# Reading an antibody interface on a UTRA domain-containing protein

The target is a UTRA domain-containing protein from Hyphomicrobiales, and the sequence used may be just one domain of it. Its site combines a largely hydrophobic surface of helices and loops with a few charged residues and both ends of the chain. The binder is an antibody Fv. No design here has been made or assayed, so structures and binding effects alike are computed predictions.

Target sequence: MPVEIDRPVAGDEVVLLERTTPQRYREWLIALTGGIEGVPAEIRNRIPAPEEELKTLLARMLPGDELWLARSRRFEPTALIGNRGIAVVRNGHAVWYRIGMHH

Starting Fv: VH: EVQLVQSGAEVKKPGSSVKVSCKASGGSSDDIGINWVRQAPGQGLEWMGGILRFLKLANYAQKFQGRVTITADESTSTAYMELSSLRSEDTAVYFCARGERPGHQWLKIWGQGTMVTVSS VL: QSVLTQPPSASGTPGLRVTISCSGSSSNIGKSIVNWYQHLPGTAPKLLIHSNNKRASGVPDRFSGSKSGTSASLAISGLQSEDEADYYCAAAQFLGISYVFGGGTKLTVL

Modelled complex:
């Protein structure tokens, strides 16, 4: 059964980090692994296309919306508190959020 | 400490599918490979596949290619292994396991195991 | 795909040393780091050695591992009765999403 992974959020529930694109979001996730050079290219090519991976989130965007890298407001990674992800931003406020990684 | 908690034992008919879950408790901040290893009665350990959860990058043992699907749900910190077209030879204990940090190529943290019995 | 070959059984005398071999090929052990696992039926496997020769946390120093070319070896010195278990080598690659296990060795302590 599919699980809803895109969450509606109030603008103060997350902290916006920087504007992004689907491709830059994928690069950001790769950097969080420490890099994937140790995996052969034919296997690395199985990583989903960034637009396909984010297609339900992208479908929620209206004209003028932006994508932003974001984190949870409570964010203490050494205490395993918080998360990082990608948000749909409308008129300067996050309205949808997808967790890319938990802490 | 991080713990991996698996779903409970299952009894299945030949030809059906099984989906075993593996939930990380205590959180994880990094994309560390989650792997599935099984042991049939009287047999050795057998790797089935693994996944980098954040990237959704899965890799499978050739023996299981086409029958196994490994997926992840980051909203619940859970990985899944689904094995289809079950046969009696698939009766086994199924483990999930991972390393401690990104890039670790060893399995330090193991789930408790899930017994799957395939019988008519 | 290459198979890692271990002797199906081994035995040793308390207080002495036993070795367990693991033979592979250039496509697995030759390109990979080697792990060793201890397994008691009814429990999850336990990591003993990673990165060819590094002991995991909590593993006594009487366990050691080595790798040369396409072969690997686990040695247990000062053998004890609790060392009676199944032992598996494994070759790992690709950021820990590729593994090949050996067939396992049942160690008996006489």
């Amino acid at each position: 059964m599919p699980v809803e992974i895109d969450r509606p959020v109030a603008g103060d529930e997350v902290v916006l980090l920087e504007r992004t694109t689907p491709q830059r979001y994928r690069e950001w996730l790769i950097a969080l692994t420490g890099g994937i050079e140790g995996v052969p290219a034919e296997i690395r090519n199985r990583i989903p296309a960034p637009e396909e991976e984010l297609k339900t989130l992208l479908a929620r965007m209206l004209p003028g919306d932006e994508l932003w890298l974001a984190r949870s407001r409570r964010f203490e990674p050494t205490a395993l508190i918080g998360n990082r992800g990608i948000a749909v931003v409308r008129n300067g406020h996050a309205v949808w959020y997808r967790i890319g990684m938990h802490h | 400490e991080v713990q991996l908690v698996q779903s409970g034992a299952e009894v299945k008919k030949p030809g059906s599918s099984v989906k075993v879950s593996c939930k990380a408790s205590g959180g994880s901040s990094d994309d560390i490979g989650i792997n599935w290893v099984r042991q049939a009665p009287g047999q050795g350990l057998e790797w089935m596949g693994g996944i980098l959860r954040f990237l959704k990058l899965a890799n499978y043992a050739q023996k299981f290619q086409g029958r196994v699907t490994i997926t992840a749900d980051e909203s619940t910190s859970t990985a899944y292994m689904e094995l289809s077209s079950l046969r009696s030879e698939d009766t086994a204990v199924y483990f999930c396991a991972r390393g401690e940090r990104p890039g670790h190529q060893w399995l330090k943290i193991w789930g408790q195991g899930t017994m799957v019995t395939v019988s008519s | 795909q290459s198979v890692l070959t271990q002797p199906p059984s081994a035995s040793g005398t308390p207080g002495l040393r036993v070795t367990i071999s693991c033979s592979g090929s250039s496509s697995n052990i030759g390109k990979s780091i080697v792990n060793w696992y201890q397994h008691l039926p009814g429990t999850a496997p336990k990591l003993l050695i990673h990165s060819n020769n590094k002991r995991a946390s909590g593993v006594p120093d009487r366990f050691s591992g080595s790798k040369s070319g396409t072969s690997a070896s686990l040695a247990i010195s000062g053998l004890q009765s609790e060392d009676e278990a199944d032992y598996y080598c494994a070759a790992a690659q690709f950021l820990g999403i590729s593994y090949v296990f050996g067939g396992g060795t049942k160690l008996t302590v006489l």

Numbering runs sequentially along each chain, and residues without a VH or VL label belong to the target. Each round mutates the baseline, the best design so far, and is compared with it.

## CDR-H2, CDR-L3 and the hydrophobic surface

Round 1 combines VH p.Phe54Leu/p.Pro102Tyr with VL p.Phe94Leu. VH Phe54 in CDR-H2 lies against Met101, VL Phe94 in CDR-L3 covers Val39, Pro40 and Ile43, and VH Pro102 in CDR-H3 has no lasting contact. The variant is inferior by the score and cannot be placed reliably on the target. Replacing both rings with leucine may sacrifice hydrophobic coverage.

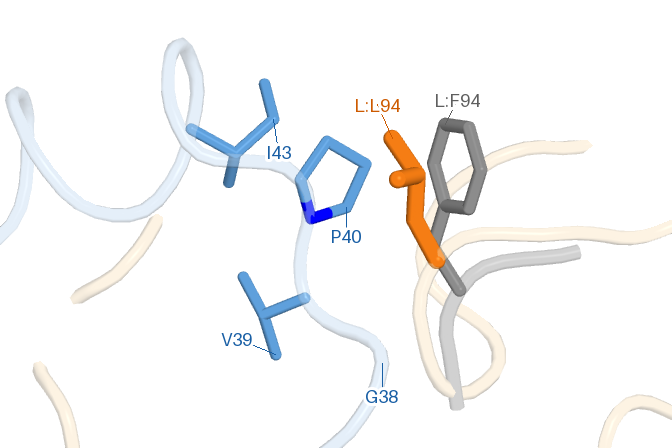
VL p.Phe94Leu beside Val39, Pro40 and Ile43, with the old side chain gray, the new one orange and target residues blue. Throughout, dashed lines are the polar contacts of just the one model drawn; the text counts only contacts that most of the models share.

Round 2 revisits two of those positions with VH p.Ala58Val/p.Pro102Ser and VL p.Phe94Ile; VH Ala58 only grazes Arg46. Predicted binding is weaker, and the binding mode is uncertain. Isoleucine may substitute poorly for a flat ring, or losing proline may loosen CDR-H3.

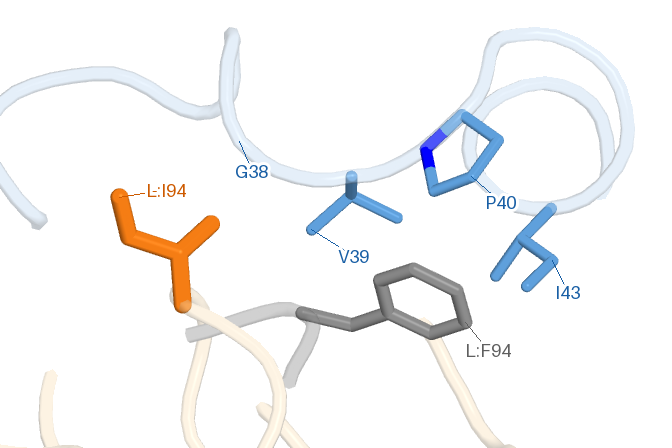
VL p.Phe94Ile, overlaid on the earlier pose, near Val39, Pro40 and Ile43.

Round 3 pairs VH p.Pro102Gln with VL p.Phe94Glu/p.Leu95Ile. VL Leu95 rests on Ile36 and Val39, next to the patch under VL Phe94. This design is inferior by the score, with no dependable pose. A carboxylate on nonpolar surface is probably costly, but all three rounds change both VH Pro102 and VL Phe94, so their effects are entangled.

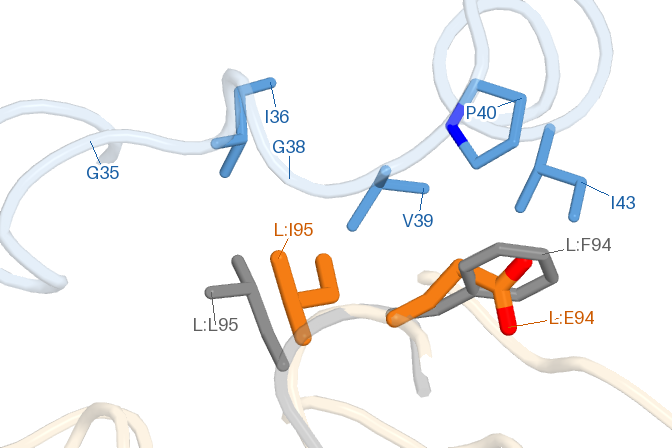
VL p.Phe94Glu/p.Leu95Ile, overlaid on the earlier pose, near Ile36, Val39, Pro40 and Ile43.

In round 4, VH p.Asp31Phe/p.Asn59Tyr replaces a CDR-H1 residue touching Thr33 and a CDR-H2 residue hydrogen-bonded to Arg46. Predicted binding weakens, and no trustworthy complex emerges. The rings may be too large for these polar positions.

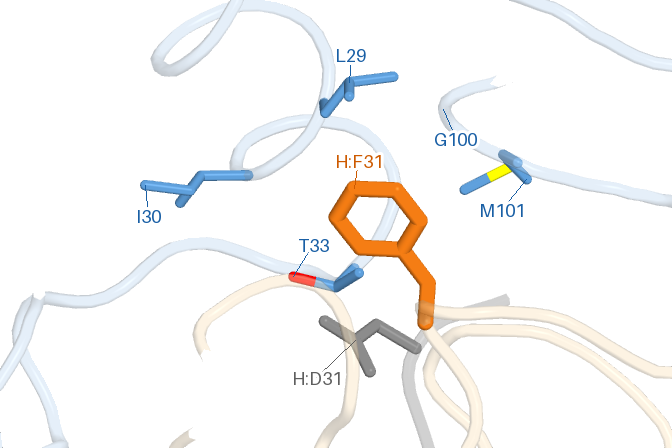
VH p.Asp31Phe with Leu29, Thr33 and Met101.

Round 5 is VH p.Gly27His/p.Leu55Tyr/p.Leu57Trp. VH Gly27 has no steady partner, whereas VH Leu55 meets Leu29, Ile30 and Thr33, and VH Leu57 meets Ile43, Arg46 and Ile47. The score rates the variant inferior, and its placement is unresolved. Both leucines already lie against the target, so larger rings plausibly crowd it.

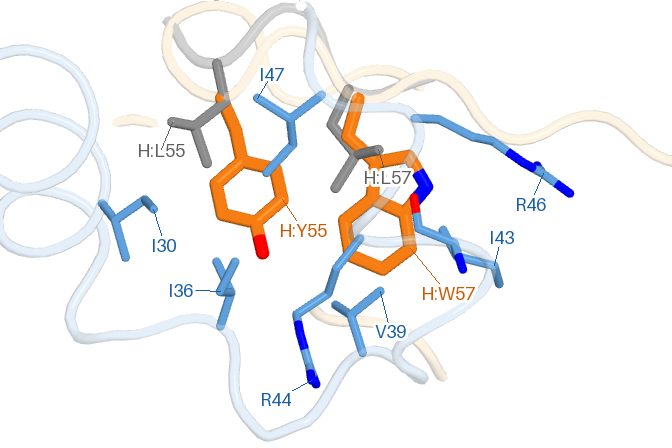
VH p.Leu55Tyr/p.Leu57Trp, overlaid on the earlier pose, near Ile30, Ile43, Arg46 and Ile47.

Round 6 tries VH p.Leu55Phe with VL p.Phe94Tyr, altering the contacts around Ile30 and Pro40 respectively. Predicted binding is weaker, again without a reliable pose. A second aromatic at VH 55 fits the crowding idea, although this round cannot separate the two mutations.

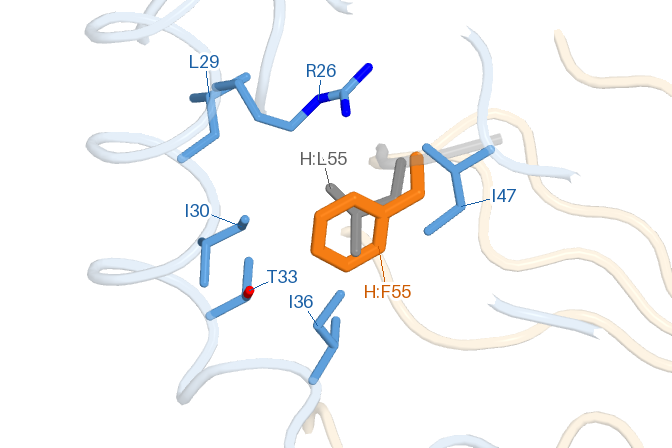
VH p.Leu55Phe among Leu29, Ile30, Thr33 and Ile47.

Round 7 brings VH p.Phe54Met and VL p.Leu95Gly, changing the ring on Met101 and the leucine on Ile36 and Val39. The result is inferior by the score and has no well-defined position on the target. Glycine leaves no side chain to bury, and flexible methionine may not replace a ring.

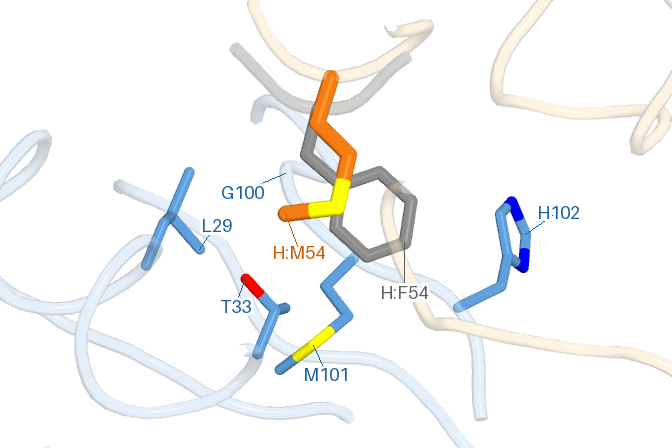
VH p.Phe54Met near Leu29, Thr33 and Met101.

## CDR-H1 and the edges of the site

Round 8 introduces VH p.Asp31Ser/p.Glu100Tyr. VH Asp31 touches Thr33, while VH Glu100 in CDR-H3 makes no consistent contact. Predicted binding is stronger, and both mutations enter the baseline. VH Ser31 now lies against Met101, and VH Tyr100 against Leu80. VH Ser29 gains a hydrogen bond to the His102 backbone, VH Phe54 reaches Leu29 and VH Leu55 reaches Ile47, while VH Lys56 leaves Pro48 and VH Asp73 leaves Val3. A smaller, neutral residue may let CDR-H1 settle in as the tyrosine adds nonpolar contact; the credit cannot be divided.

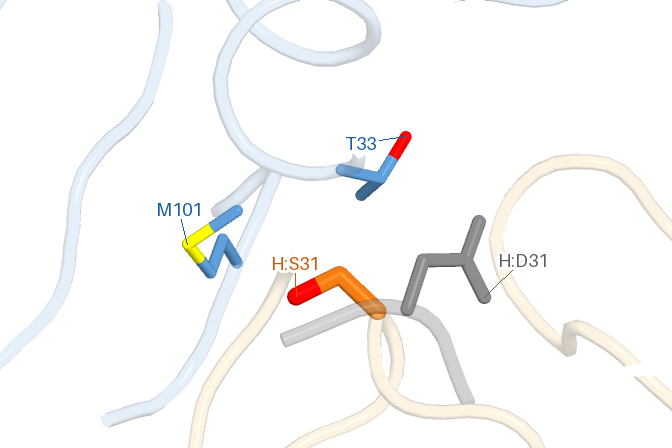
VH p.Asp31Ser with Thr33 and Met101.

Round 9 tests VH p.Ser28Thr and VL p.Tyr99Glu. The serine brushes His102, and the tyrosine has no stable contact. Predicted binding is essentially unchanged, so the baseline stands. VH Thr28 only skims His102 and His103, and VL Glu99 finds no partner, suggesting both are peripheral.

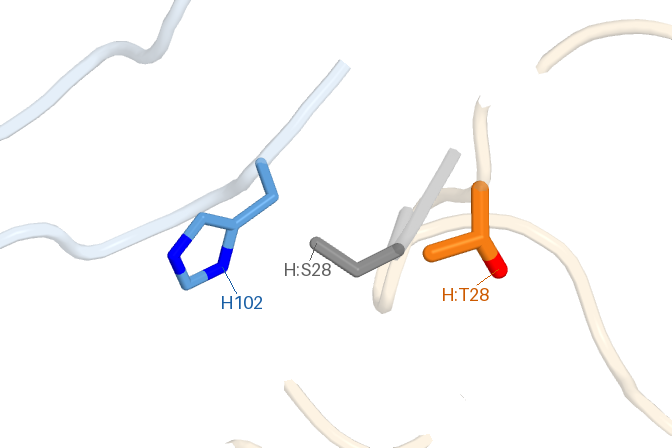
VH p.Ser28Thr beside His102.

Round 10 combines VH p.Asp30Ile/p.Tyr100Gly with VL p.Leu95Gly. VH Asp30 lightly touches Gly100, Met101 and His102; VH Tyr100 covers Leu80, and VL Leu95 covers Ile36 and Val39. The variant is inferior by the score and cannot be positioned with confidence. The glycines remove packing side chains from separate parts of the site, a likely cost.

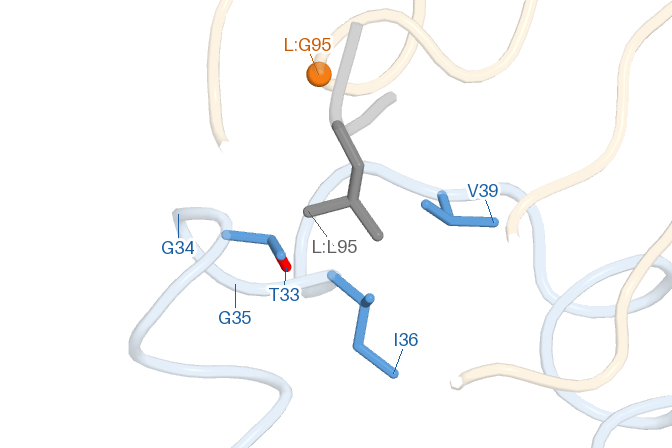
VL p.Leu95Gly near Thr33, Ile36 and Val39.

Round 11 makes VH p.Asp30Val/p.Ala58Thr and VL p.Phe94Tyr. VH Asp30 is a marginal contact, the VH Ala58 backbone now hydrogen-bonds to Arg46, and VL Phe94 sits on Val39 and Pro40. The design is superior by the score, and all three mutations carry forward. VL Tyr94 reaches Ile43 as well, VH Thr58 keeps the backbone bond, and VH Val30 has no steady contact. VH Arg53 forms a salt bridge with Glu4, VH Lys56 packs against Glu4, and VH Ser29 against His102. Broader ring coverage or one less negative charge could explain the gain. Tyrosine's acceptance here makes VH p.Leu55Phe the likelier problem in round 6, though the background differs.

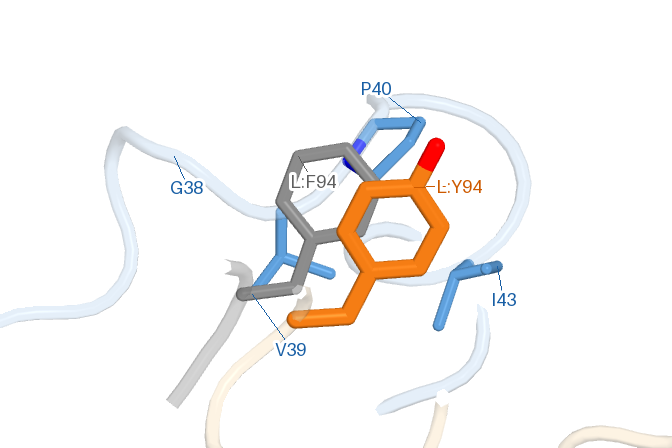
VL p.Phe94Tyr over Val39, Pro40 and Ile43.

## CDR-H3 and the helix end at Thr33

Round 12 is VH p.Gly103Lys/p.Gln105Lys. The glycine scarcely reaches Thr33, and the glutamine has no lasting contact. Predicted binding is much stronger, and this becomes the baseline. VH Lys103 lies against Thr33, while VH Lys105 hydrogen-bonds to its backbone. VH Ser31 adds contact with His102, VH Ile32 with Met101, and VH Phe54 with Leu32. The C-terminal end of a helix exposes carbonyl oxygens, and lysine offers both a positive hydrogen-bond donor and a long nonpolar stem. That match probably helps, though neither lysine is tested alone.

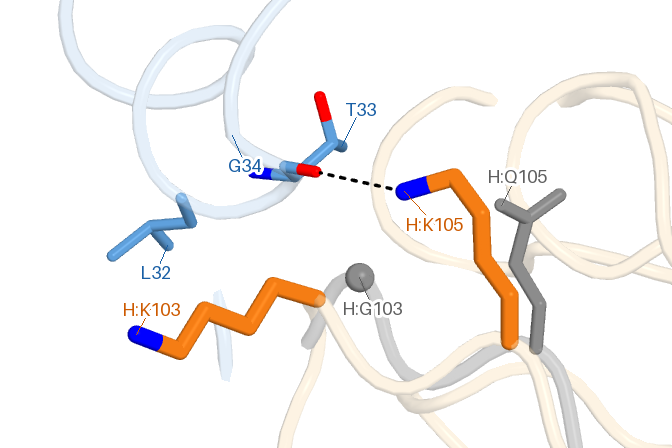
VH p.Gly103Lys/p.Gln105Lys beside Leu32, Thr33 and Gly34.

## The target's termini and neighbouring contacts

Round 13 applies VH p.Ser29Leu/p.Lys56Gly. VH Ser29 touches His102 and hydrogen-bonds to its backbone. VH Lys56 lies along Met1, Glu4 and Pro48, forming salt bridges with Glu4 and Glu53. The variant is far inferior by the score. The pose shifts, VH Leu29 has no steady partner, and VH Gly56 only grazes Arg46, Pro48 and Glu53. VH Ser31 loses His102 and VH Ile32 loses Met101. New contacts from VH Ser28 to His102, VH Arg53 to Glu53 and VH Phe54 to Ile30 apparently cannot offset the lost polar anchors.

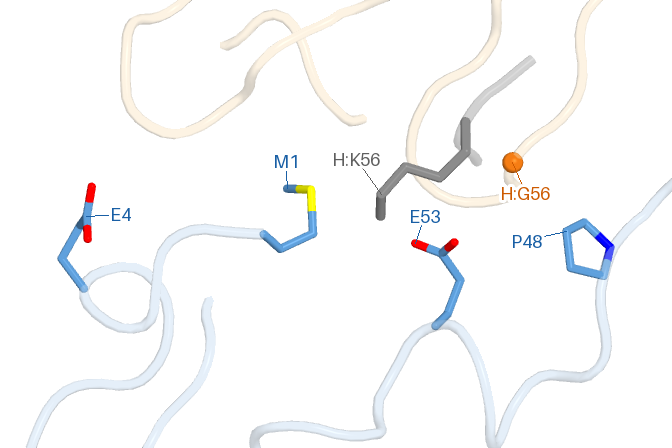
VH p.Lys56Gly with Met1, Glu4, Pro48 and Glu53.

Round 14 joins VH p.Ser31Asn to VL p.Tyr94Leu. The serine contacts Met101 and His102, hydrogen-bonding to the latter's backbone, and the tyrosine covers Pro40 and Ile43. Predicted binding is much weaker. VH Asn31 retains only Met101 and VL Leu94 only Pro40; VH Ile32 also loses Met101, and VH Leu55 loses Leu29. Asparagine may be too large for the serine's niche, and leucine too small to span the ring's patch.

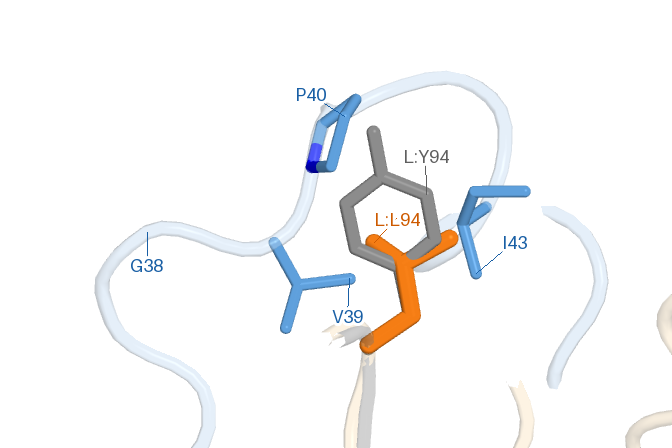
VL p.Tyr94Leu near Val39, Pro40 and Ile43.

Round 15 swaps hydrophobic residues through VH p.Ile32Met and VL p.Leu95Ile. VH Ile32 touches Met101, and VL Leu95 touches Thr33, Ile36 and Val39. The score is about level, and the baseline is kept. VH Met32 barely reaches Met101 and VL Ile95 just brushes Ile36 and Val39, while VL Tyr94 picks up Val39. That gain may compensate, and both positions seem to tolerate a similar nonpolar residue.

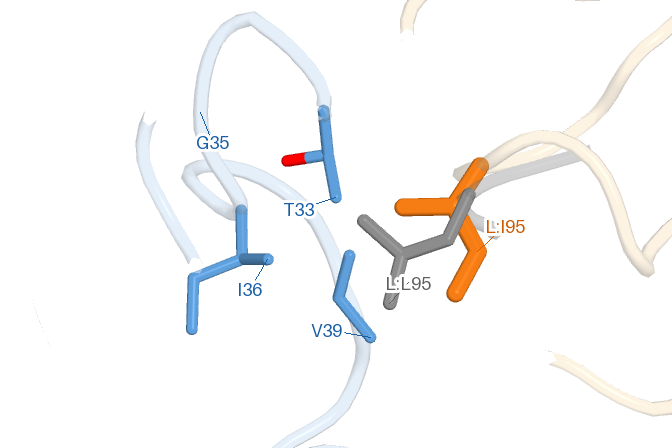
VL p.Leu95Ile near Thr33, Ile36 and Val39.

Round 16 takes VH p.Ser29Leu, at the serine bonded to His102, with VL p.Ile97Leu, at a position without steady contact. Predicted binding is far weaker. Neither leucine engages the target, and VH Ser31 and VH Ile32 again lose His102 and Met101, although VH Ser28 gains His102, VH Pro102 gains Thr33 and VH Lys103 gains Leu32. Because the VL change is conservative and makes no contact, loss of the serine is the likely cause.

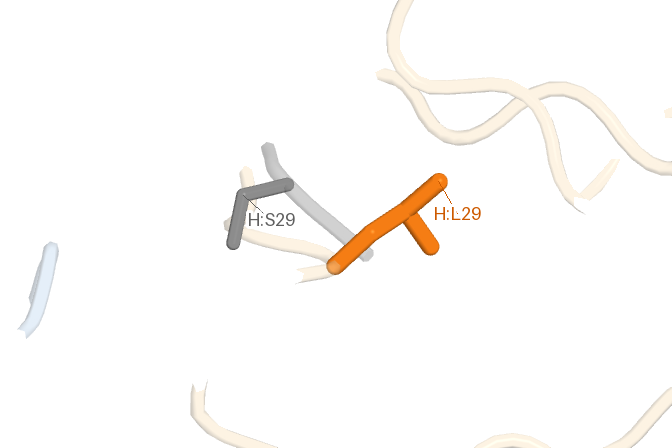
VH p.Ser29Leu, with the old binder overlaid on the new pose and no target residue near enough to draw.

Round 17 combines VH p.Ser29Leu/p.Thr58Ser with VL p.Ile33Thr. VH Ser29 holds His102, the VH Thr58 backbone bonds to Arg46, and VL Ile33 in CDR-L1 has no stable contact. By the score, the design is markedly inferior. VH Ser58 preserves the backbone bond, while VH Leu29 and VL Thr33 find no partner. VH Ser31 loses packing against His102, VH Ile32 against Met101 and VH Arg53 against Pro2; VH Ser28 gains His102 and VL Tyr94 gains Val39. Leucine at VH 29 accompanies a large drop with three different sets of companions, suggesting that the serine helps seat CDR-H1.

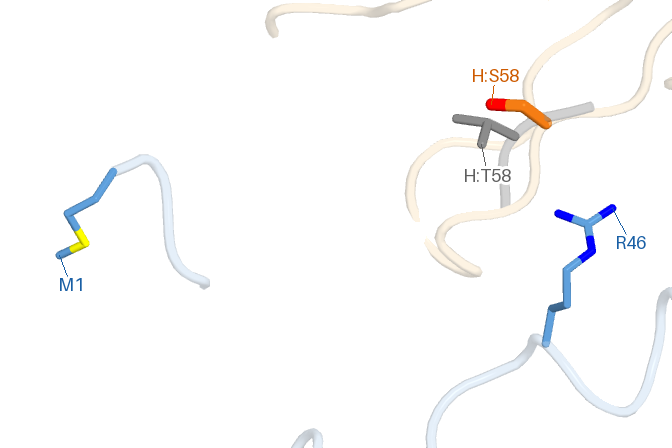
VH p.Thr58Ser with Met1 and Arg46.

## The assembled interface

The best design is that of round 12, carrying VH p.Asp30Val/p.Asp31Ser/p.Ala58Thr/p.Glu100Tyr/p.Gly103Lys/p.Gln105Lys and VL p.Phe94Tyr. Its predicted binding is much stronger than that of the starting Fv, and its interface is modelled with confidence.

Final Fv: VH: EVQLVQSGAEVKKPGSSVKVSCKASGGSSVSIGINWVRQAPGQGLEWMGGILRFLKLTNYAQKFQGRVTITADESTSTAYMELSSLRSEDTAVYFCARGYRPKHKWLKIWGQGTMVTVSS VL: QSVLTQPPSASGTPGLRVTISCSGSSSNIGKSIVNWYQHLPGTAPKLLIHSNNKRASGVPDRFSGSKSGTSASLAISGLQSEDEADYYCAAAQYLGISYVFGGGTKLTVL

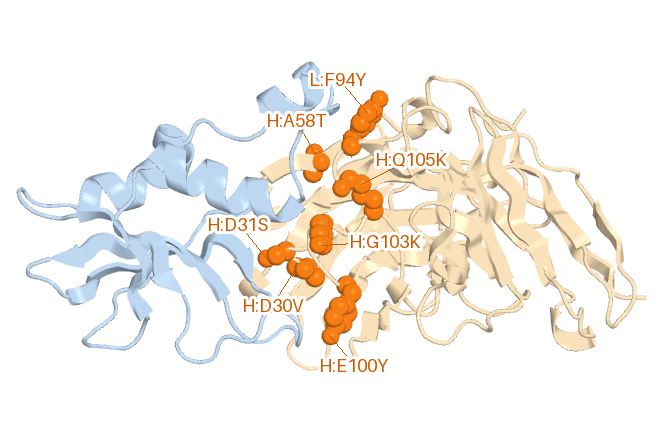
The whole final complex, with the target pale blue, the binder pale orange and side chains that differ from the start as orange spheres.

The predictions favor a fitted hydrophobic core: VH Phe54 on Leu29, Leu32 and Met101, leucines at VH 55 and 57 around Ile30, Ile43 and Ile47, an aromatic at VL 94 over Pro40 and Ile43, and an aliphatic residue at VL 95 against Ile36 and Val39. CDR-H3 extends this with VH Pro102 on Leu32 and Met101, and VH Tyr100 on Leu80.

Around that core, they favor small serines at VH 29 and 31 for the His102 backbone, lysines at VH 103 and 105 for Thr33, and positive charges at VH 53 and 56 for Glu4 and, in the latter case, Glu53. Arg46 bonds to the backbone of VH 58, where the side chain appears less important.

The predictions argue most consistently against leucine at VH 29. More tentatively, since the mutations come in groups, they disfavor larger residues at VH 31, rings at VH 55 or 57, loss of the ring at VH 54 or VL 94, replacement of VH Pro102, and glycine in place of a side chain that packs against the target or forms a salt bridge.